The target was NinB, a recombination protein known from lambdoid bacteriophages, and the sequence used may represent just one domain. Its binding site was a mostly helical surface, with aromatic and aliphatic side chains bordered by charged ones.

Target sequence: MCGAMQNVTSVKPGGHGHHQLLRRLKNGTGEQEMKQTFLLRNEAIRNNAIDAILSLPIDDKSPHEVHVKEPKRSKAQNDRMWPMLNDVSRQVLWHGQRLAPEDWKDLFTALWLKTKKLKQRSVPGIDGGVVMLGVRTSKMRKASMTELIEIMFWFGSERNVRWSDDSRREYEWSQRKGRAA

Starting design, a 71-residue minibinder: SNSDVMELIMKAFVTIMLFEQADSKEEREKYLKKLKEYRKLVKENENNPKYKRIIKDLLKELDKLIKKGEQ

Predicted starting complex, target first:
């Protein structure tokens, strides 16, 4: 819950809702307050992960755990949007309000629907309705995901968003040989 | 090409979103200018057979917002 901890590894791929990257020592109650996640996309991040491990104390009574695993995929085609959604959520206000990455997903997918000549219905906040309705991206084709990534990239860049390494990787994926030109 | 026209359409809609969310007079004026620029480019493509319908709707929205922004 305490969000102000300046933990450089607070990168949270959306979805799992783990809060509390806390720097609290536990009293032996089993409460974990230091959780860092590194997505090893480049050597700088790898080096930061190594440094973080080296700084951990060794304690036989209360040892730290180190987990190495592949990132868990989201259900919506592994939601290639999430790095950019997170970057925008942290850096751009919508009508003065901080929106969650899920809300930004709804806004960008609604915009994308407009670009596809898809009629929006006057239905009460339901899928496929008029305006303000998101779309599920779980089965989206690469060409459509490419368009979403381009929309997000252009929007965020116009708002001076600083794109994370993960976001740049997804943008590069969208531009690689998958574009009809 | 058709991919160029789709990109133009996407950028025009993003510009609409940026205009509607502008938080200052300076930003609103910036995006009003961009709306006008995109309106011209979109208009030049109004007879594209693949995108004719969406371009018609987009021009209507651009005209509405430009009129609103000039007030």
């Amino acid at each position: 819950m305490c969000g102000a901890m300046q933990n450089v590894t607070s990168v949270k791929p959306g979805g799992h809702g783990h809060h509390q990257l806390l720097r609290r020592l536990k009293n032996g109650t089993g409460e974990q307050e230091m959780k860092q996640t590194f997505l090893l996309r480049n050597e700088a991040i790898r080096n930061n992960a190594i440094d973080a491990i080296l700084s951990l104390p060794i304690d036989d009574k209360s040892p730290h755990e180190v987990h190495v695993k592949e990132p868990k995929r989201s259900k919506a085609q592994n939601d290639r949007m999430w790095p950019m959604l997170n970057d925008v959520s942290r850096q751009v206000l919508w009508h003065g309000q901080r929106l969650a990455p899920e809300d930004w997903k709804d806004l960008f997918t609604a915009l994308w629907l407009k670009t596809k000549k898809l009629k929006q219905r006057s239905v009460p906040g339901i899928d496929g309705g008029v305006v303000m309705l998101g779309v599920r991206t779980s089965k989206m084709r690469k060409a459509s995901m490419t368009e979403l990534i381009e929309i997000m990239f252009w929007f965020g860049s116009e708002r001076n968003v600083r794109w994370s390494d993960d976001s740049r990787r997804e943008y590069e994926w969208s531009q690689r040989k998958g574009r009809a030109a | 090409s058709n991919s160029d026209v789709m990109e133009l359409i996407m950028k025009a809609f993003v510009t609409i979103m940026l205009f509607e969310q502008a938080d200052s007079k300076e930003e609103r004026e910036k995006y009003l200018k961009k709306l006008k620029e995109y309106r011209k480019l979109v208009k030049e493509n109004e007879n594209n057979p693949k995108y004719k319908r969406i371009i018609k709707d987009l021009l209507k929205e651009l005209d509405k917002l430009i009129k609103k922004g000039e007030q």

All structures and binding outcomes described here were computed, and none was measured.

The binder's first helix lay against target residues including Trp94, Leu111, Thr115, Ile151, Trp154 and Phe155. Its second helix met the target's Glu158 and Arg159, and its third reached Thr115 and Lys117. Each round edited the best design so far, called the reference. Residues numbered up to 71 below are the binder's, and higher numbers are the target's.

## Round 1: Phe13Gln + Ile54Lys

Phe13, in helix 1, rested against the target's Leu111, Lys114 and Thr115, and Ile54, in helix 3, against Thr115 and Lys117. Given Phe13Gln + Ile54Lys, the model expected greatly diminished binding. The variant could not be placed reliably. Losing two hydrophobic side chains around Thr115 probably hurt, and the new lysine may have repelled Lys117.

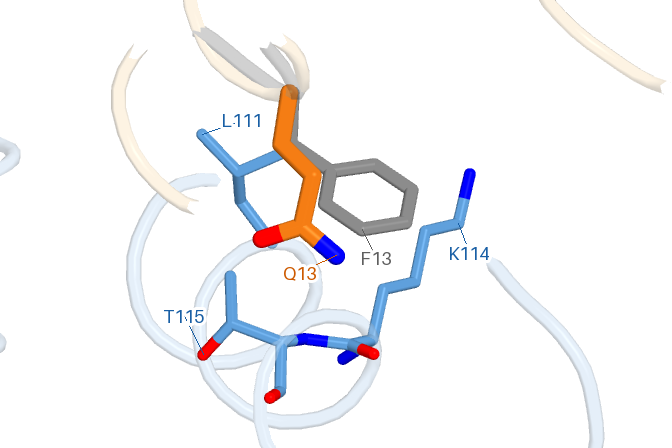
Phe13Gln overlaid on the earlier pose, with the old side chain gray, the new one orange, and target Leu111, Lys114 and Thr115 blue. Here and below, any dashes link polar atoms that lie close in one sampled model; only those that persist from model to model count as bonds in the text.

## Round 2: Lys11Ile + Glu27Asp

Lys11, in helix 1, lay against the target's Trp154, while Glu27, in helix 2, formed a salt bridge with Arg159. According to the prediction, the Lys11Ile + Glu27Asp variant bound far worse than the reference. No dependable pose emerged. Both replacements were shorter, so either may have fallen short of its partner.

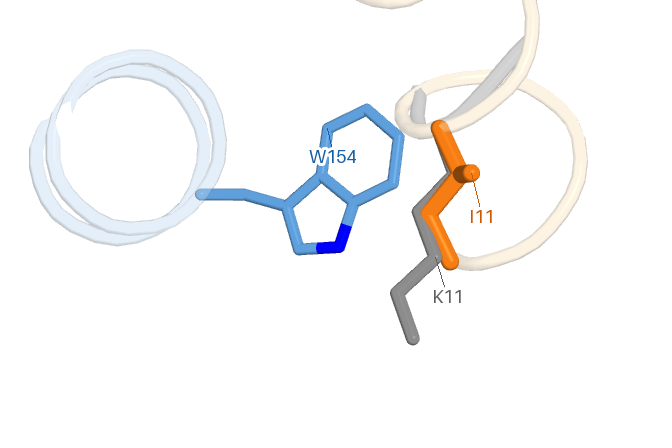
Lys11Ile overlaid on the earlier pose, beside target Trp154.

## Round 3: Lys50Tyr

Lys50 sat in a binder loop and made no lasting contact with the target. Incorporating Lys50Tyr was predicted to reduce affinity. The variant's placement was uncertain, and the contacts offered no explanation for the loss.

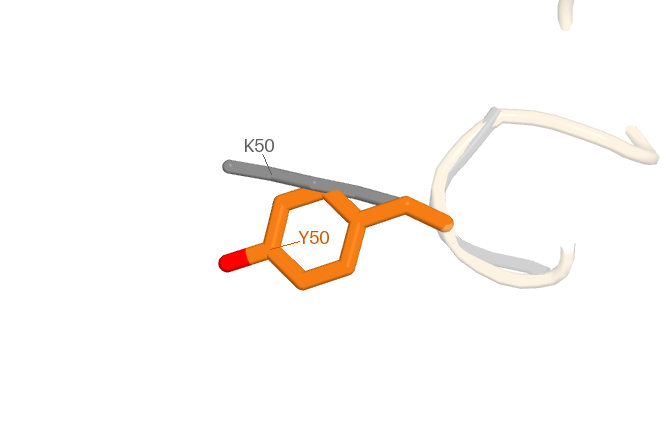
Lys50Tyr overlaid on the earlier pose, with no target residue near enough to draw.

## Round 4: Glu7Asp + Asp23Tyr

Glu7, in helix 1, only grazed the target's Arg179, and the loop residue Asp23 had no consistent partner. Engineered into the reference, Glu7Asp + Asp23Tyr loosened predicted binding. New contacts could not be assigned with confidence. Aspartate suits a helix less well than glutamate, but the bulky tyrosine could equally have been responsible.

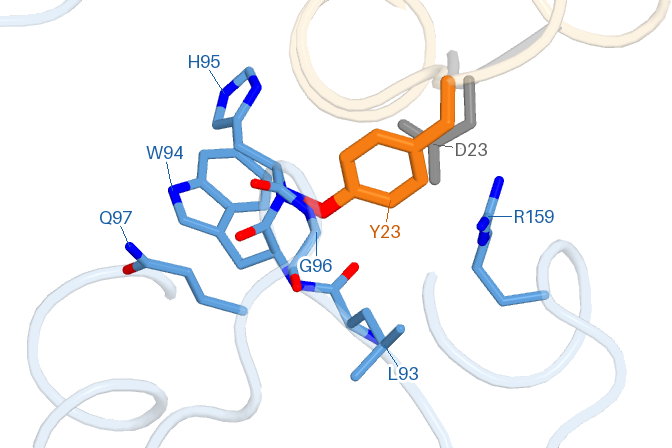
Asp23Tyr with target residues including Trp94, His95 and Arg159.

## Round 5: Phe13Arg + Gln21Ile

In helix 1, Phe13 covered the target's Leu111, Lys114 and Thr115, and Gln21 leaned on Trp94. Carrying Phe13Arg + Gln21Ile, the binder was predicted to bind worse than the reference. Its pose was unresolved. A positive charge would plausibly fit poorly beside Leu111 and Lys114, although the isoleucine may have contributed too.

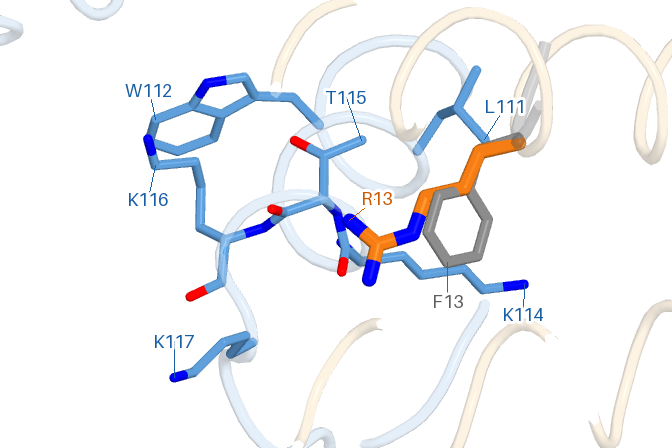
Phe13Arg overlaid on the earlier pose, near target residues including Leu111, Lys114 and Thr115.

## Round 6: Lys50Leu

Leucine replaced the loop residue Lys50, which had no regular partner on the target. Given Lys50Leu, the model expected diminished binding. It found no trustworthy pose, and no lost contact accounted for the result.

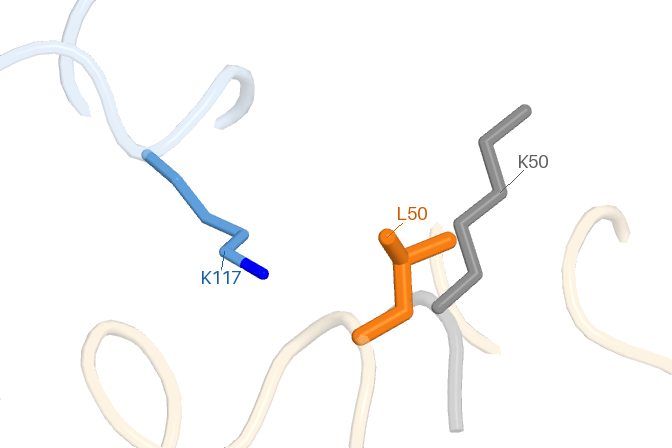
Lys50Leu with target Lys117.

## Round 7: Met10Val + Gln21Leu

Met10, in helix 1, spanned the target's Thr115, Glu147 and Ile151, while Gln21 touched Trp94. According to the prediction, the Met10Val + Gln21Leu variant bound much worse than the reference. The complex was too uncertain to interpret. Valine, short and branched near the backbone, may have lacked methionine's reach, but its effect could not be separated from the leucine's.

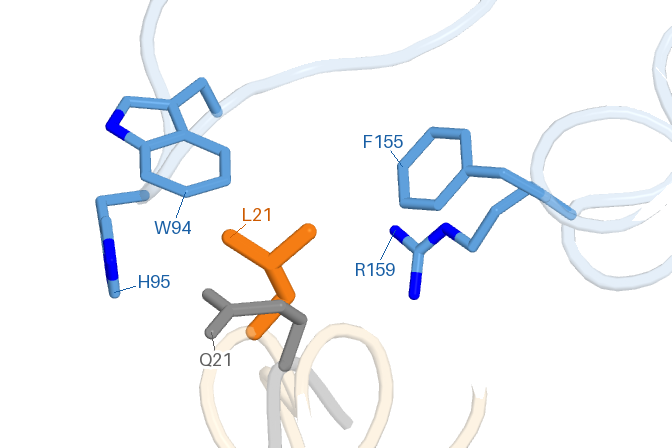
Gln21Leu with target Trp94, His95, Phe155 and Arg159.

## Round 8: Met6Leu + Phe13Met

Met6, early in helix 1, brushed the target's Thr115, Lys116 and Glu147, and Phe13 sat on Leu111, Lys114 and Thr115. Incorporating Met6Leu + Phe13Met was predicted to reduce affinity sharply. No reliable pose was obtained. Both edits kept hydrophobic character, suggesting that shape mattered at one or both positions.

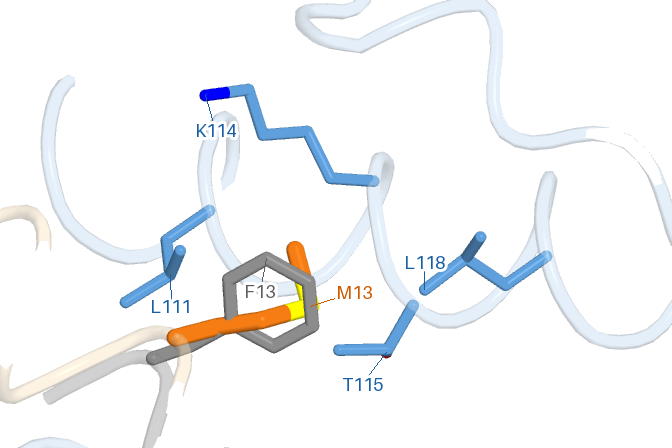
Phe13Met with target Leu111, Lys114, Thr115 and Leu118.

## Round 9: Leu18Gln

Leu18, in helix 1, nestled against the target's Phe155, Glu158 and Arg159. Engineered into the reference, Leu18Gln greatly loosened computed binding. The variant had no well-defined placement, but this loss belonged to a single edit. Leucine probably shielded the Phe155 ring and the carbon stems of the two charged residues, a setting in which a polar amide would be costly to bury.

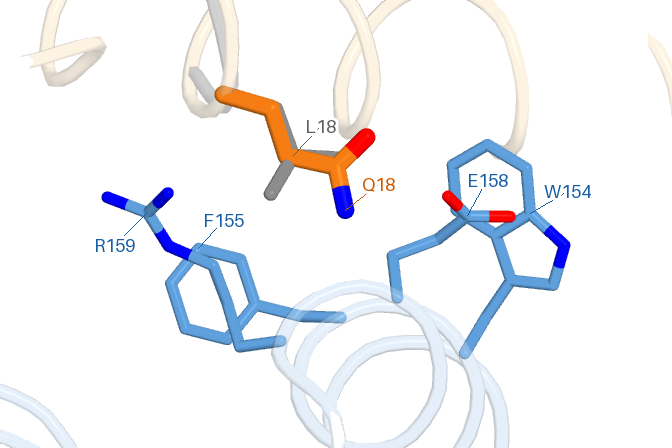
Leu18Gln overlaid on the earlier pose, with target Trp154, Phe155, Glu158 and Arg159.

## Round 10: Glu27Arg + Tyr31Arg

In helix 2, Glu27 paired with the target's Arg159, and Tyr31 hydrogen-bonded to both the side chain and backbone of Glu158. Carrying Glu27Arg + Tyr31Arg, the binder was expected to bind far worse than the reference. Its contacts remained undetermined. Reversing the charge facing Arg159, removing the ring beside Glu158, or both could have caused the drop.

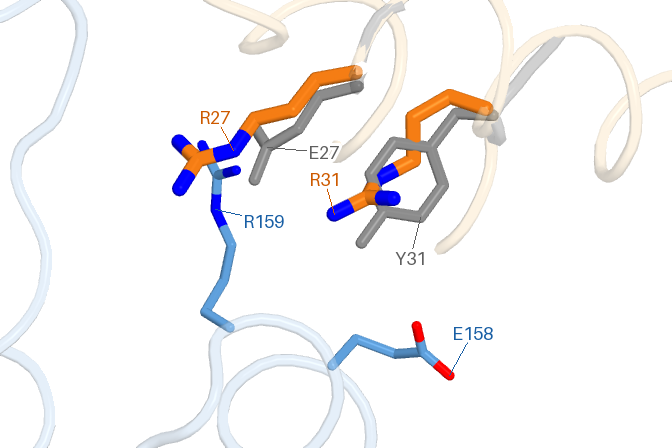
Glu27Arg + Tyr31Arg overlaid on the earlier pose, with target Glu158 and Arg159.

## Round 11: Lys50Met

Methionine offered a similarly flexible, uncharged replacement for Lys50, which lacked a stable target contact. Given Lys50Met, the model expected diminished binding. The pose was again doubtful. All three replacements here removed a charge and added hydrophobic surface, so lysine may have helped through the binder's fold or overall charge, which the contacts could not show.

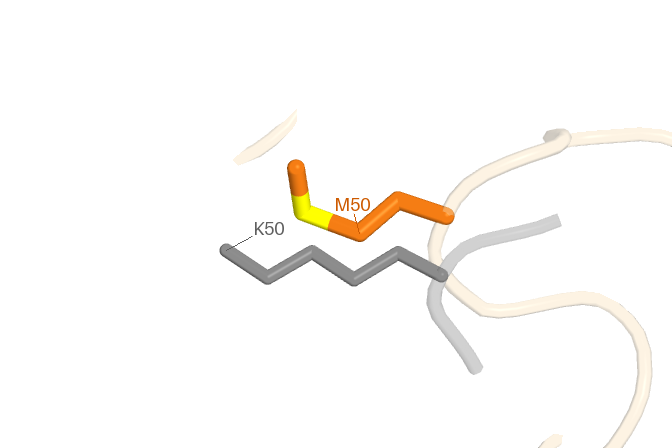
Lys50Met, with no target residue close enough to be shown.

## Round 12: Gln21Ser

Gln21, near the end of helix 1, lay against the target's loop residue Trp94. According to the prediction, the Gln21Ser variant bound better than the reference. Serine kept the Trp94 contact and added a hydrogen bond to the target's Arg159. A small polar residue apparently fitted well between the ring and the charged group. This variant became the reference.

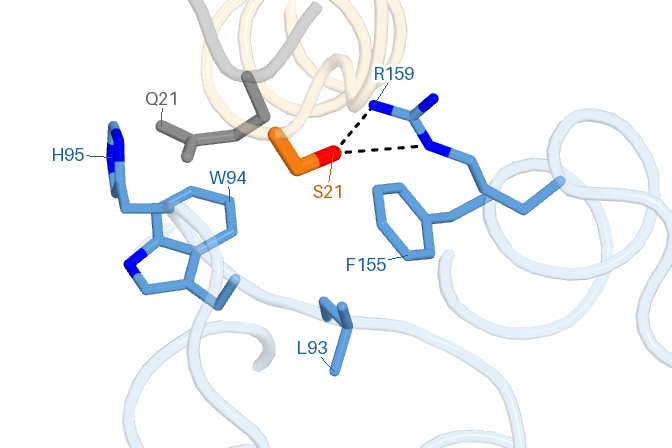
Gln21Ser with target residues including Trp94, Phe155 and Arg159.

## Round 13: Glu27Ser + Tyr31Asn

In the new reference, Glu27 only skimmed the target's Arg159, while Tyr31 kept its hydrogen bonds to Glu158. Incorporating Glu27Ser + Tyr31Asn was predicted to reduce affinity severely. No convincing pose resulted. Asparagine may have been too small to cover Glu158 as the ring had, though losing the negative charge at position 27 could also have mattered.

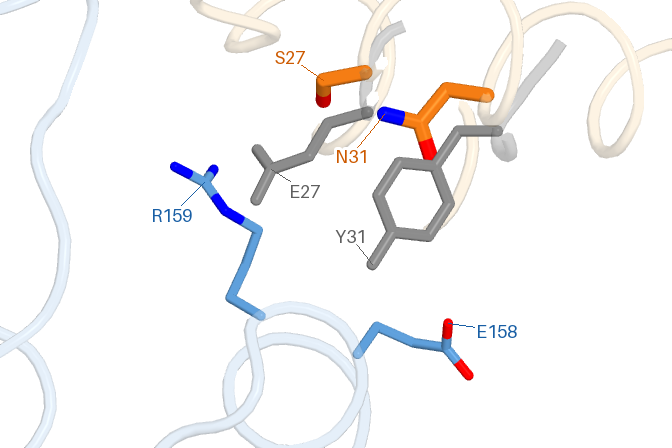
Glu27Ser + Tyr31Asn with target Glu158 and Arg159.

## Round 14: Met6Ile + Ser21Met

Met6 now rested on the target's Thr115, and Ser21 touched Trp94 and hydrogen-bonded to Arg159. Engineered into the reference, Met6Ile + Ser21Met greatly loosened modelled binding. Ile6 made no lasting contact. Met21 reached the target's Trp94, Trp104 and Phe155 but gave up the hydrogen bond. The added packing apparently could not offset what was lost at one or both positions.

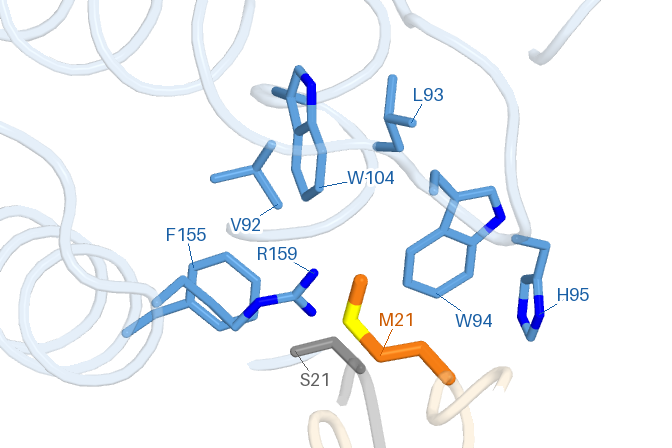
Ser21Met with target residues including Trp94, Trp104, Phe155 and Arg159.

## Round 15: Met6Arg + Arg53Asp

Met6 lay against the target's Thr115, and Arg53, in helix 3, made only glancing contact with Lys117. Carrying Met6Arg + Arg53Asp, the binder was predicted to bind far better than the reference. Arg6 formed a salt bridge with the target's Glu147, and Asp53 settled against Lys117, replacing a like charge with an opposite one. Better charge matching was the likely reason, although neither edit was tested alone. Both were carried forward alongside Gln21Ser.

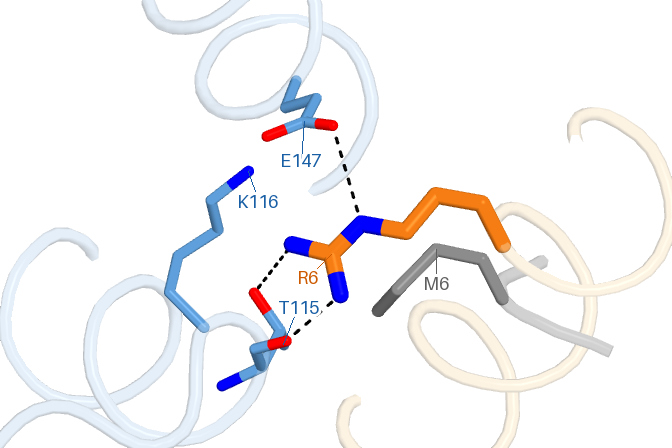
Met6Arg with target Thr115, Lys116 and Glu147.

## Round 16: Glu7Asp + Leu18Lys

Glu7 by now leaned on the target's Trp154, and Leu18 still met Phe155, Glu158 and Arg159. Given Glu7Asp + Leu18Lys, the model expected greatly diminished binding. It could not position the variant with confidence. The result agreed with round 9 in suggesting that position 18 needed a nonpolar side chain, but shortening Glu7 may have added to the loss.

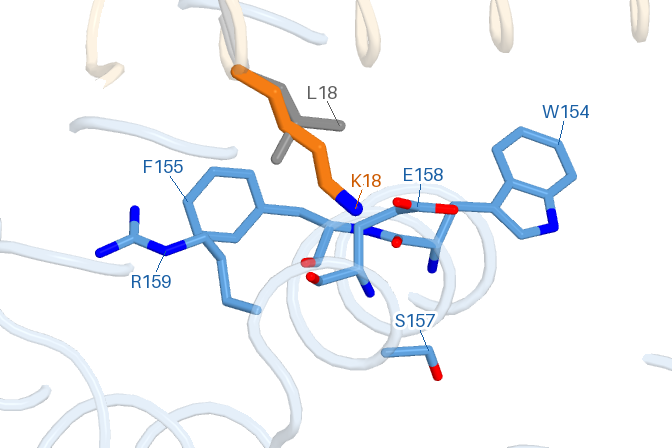
Leu18Lys overlaid on the earlier pose, near target residues including Phe155, Glu158 and Arg159.

## Round 17: Tyr31Phe + Ile54Val

Tyr31 hydrogen-bonded to the target's Glu158, and Ile54 sat against Thr115 and Lys117. According to the prediction, the Tyr31Phe + Ile54Val variant bound better than the reference. Phe31 lay against Glu158 without the hydrogen bond, and the smaller Val54 kept the same partners. The hydroxyl thus seemed dispensable when the ring remained, though the contacts did not reveal which edit brought the gain. Both joined the reference.

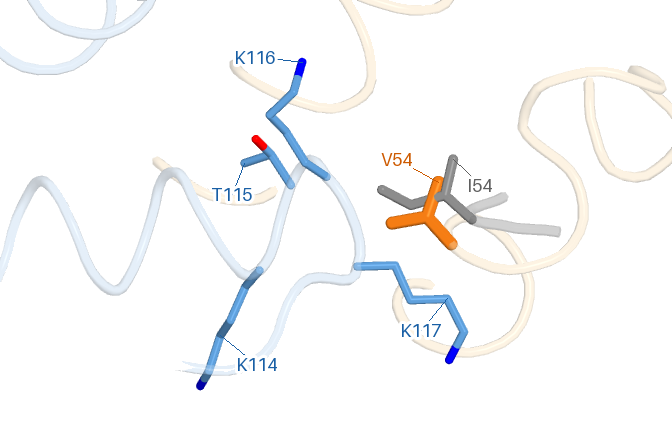
Ile54Val with target Lys114, Thr115, Lys116 and Lys117.

## Round 18: Asp23Asn

In this reference, the loop residue Asp23 formed a salt bridge with the target's Arg159. Incorporating Asp23Asn was predicted to leave affinity about the same. Asn23 only brushed Leu93 and Arg159, suggesting that the salt bridge had contributed little, perhaps because water competed for it. The edit was not kept.

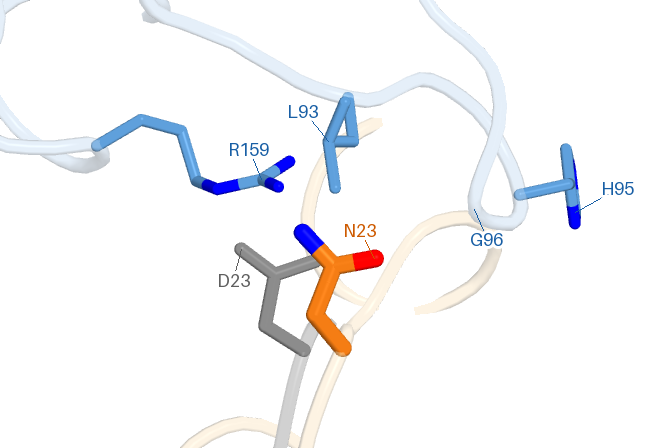
Asp23Asn with target Leu93, His95, Gly96 and Arg159.

## The final design and what the target favored

The best design came from round 17 and carried Met6Arg + Gln21Ser + Tyr31Phe + Arg53Asp + Ile54Val. It was predicted to bind far better than the starting design, with a confidently modelled interface.

Final sequence: SNSDVRELIMKAFVTIMLFESADSKEEREKFLKKLKEYRKLVKENENNPKYKDVIKDLLKELDKLIKKGEQ

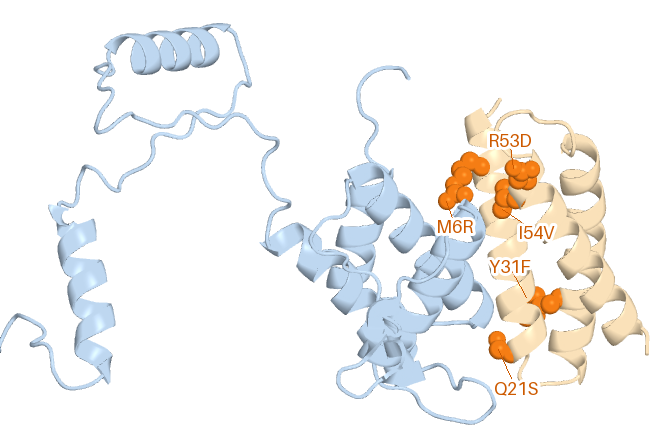
The whole final complex, with the target pale blue, the binder pale orange, and side chains that differ from the start as orange spheres.

The predictions favored a hydrophobic face on binder helix 1, made of Met10, Phe13, Val14, Met17 and Leu18, over the target's Leu111, Thr115, Ile151, Trp154 and Phe155. The case for a nonpolar side chain was clearest at position 18. Met10 and Phe13 were changed only in pairs with other edits, always unfavorably, while the roles of Val14 and Met17 rested on contacts alone.

Around that core, the predictions favored complementary charges and compact fits. The binder's Arg6 paired with the target's Glu147 despite lying near Lys116, and its Asp53 and Asp57 faced the target's Lys117. A small hydrogen-bonding serine at position 21 suited Trp94 and Arg159, and a compact aliphatic residue at 54 suited Thr115 and Lys117. The target's Glu158 was met by an aromatic ring at position 31 and salt bridges from the unedited Lys30 and Lys34.

The predictions argued against polar or charged replacements in the hydrophobic face and against hydrophobic replacements for Lys50. With the caution due to paired edits, they also argued against bulky nonpolar side chains at position 21, shortening Glu7, and removing the rings at positions 13 and 31. Pairs that altered Lys11 or Glu27 fared poorly as well, so the predictions favored keeping both.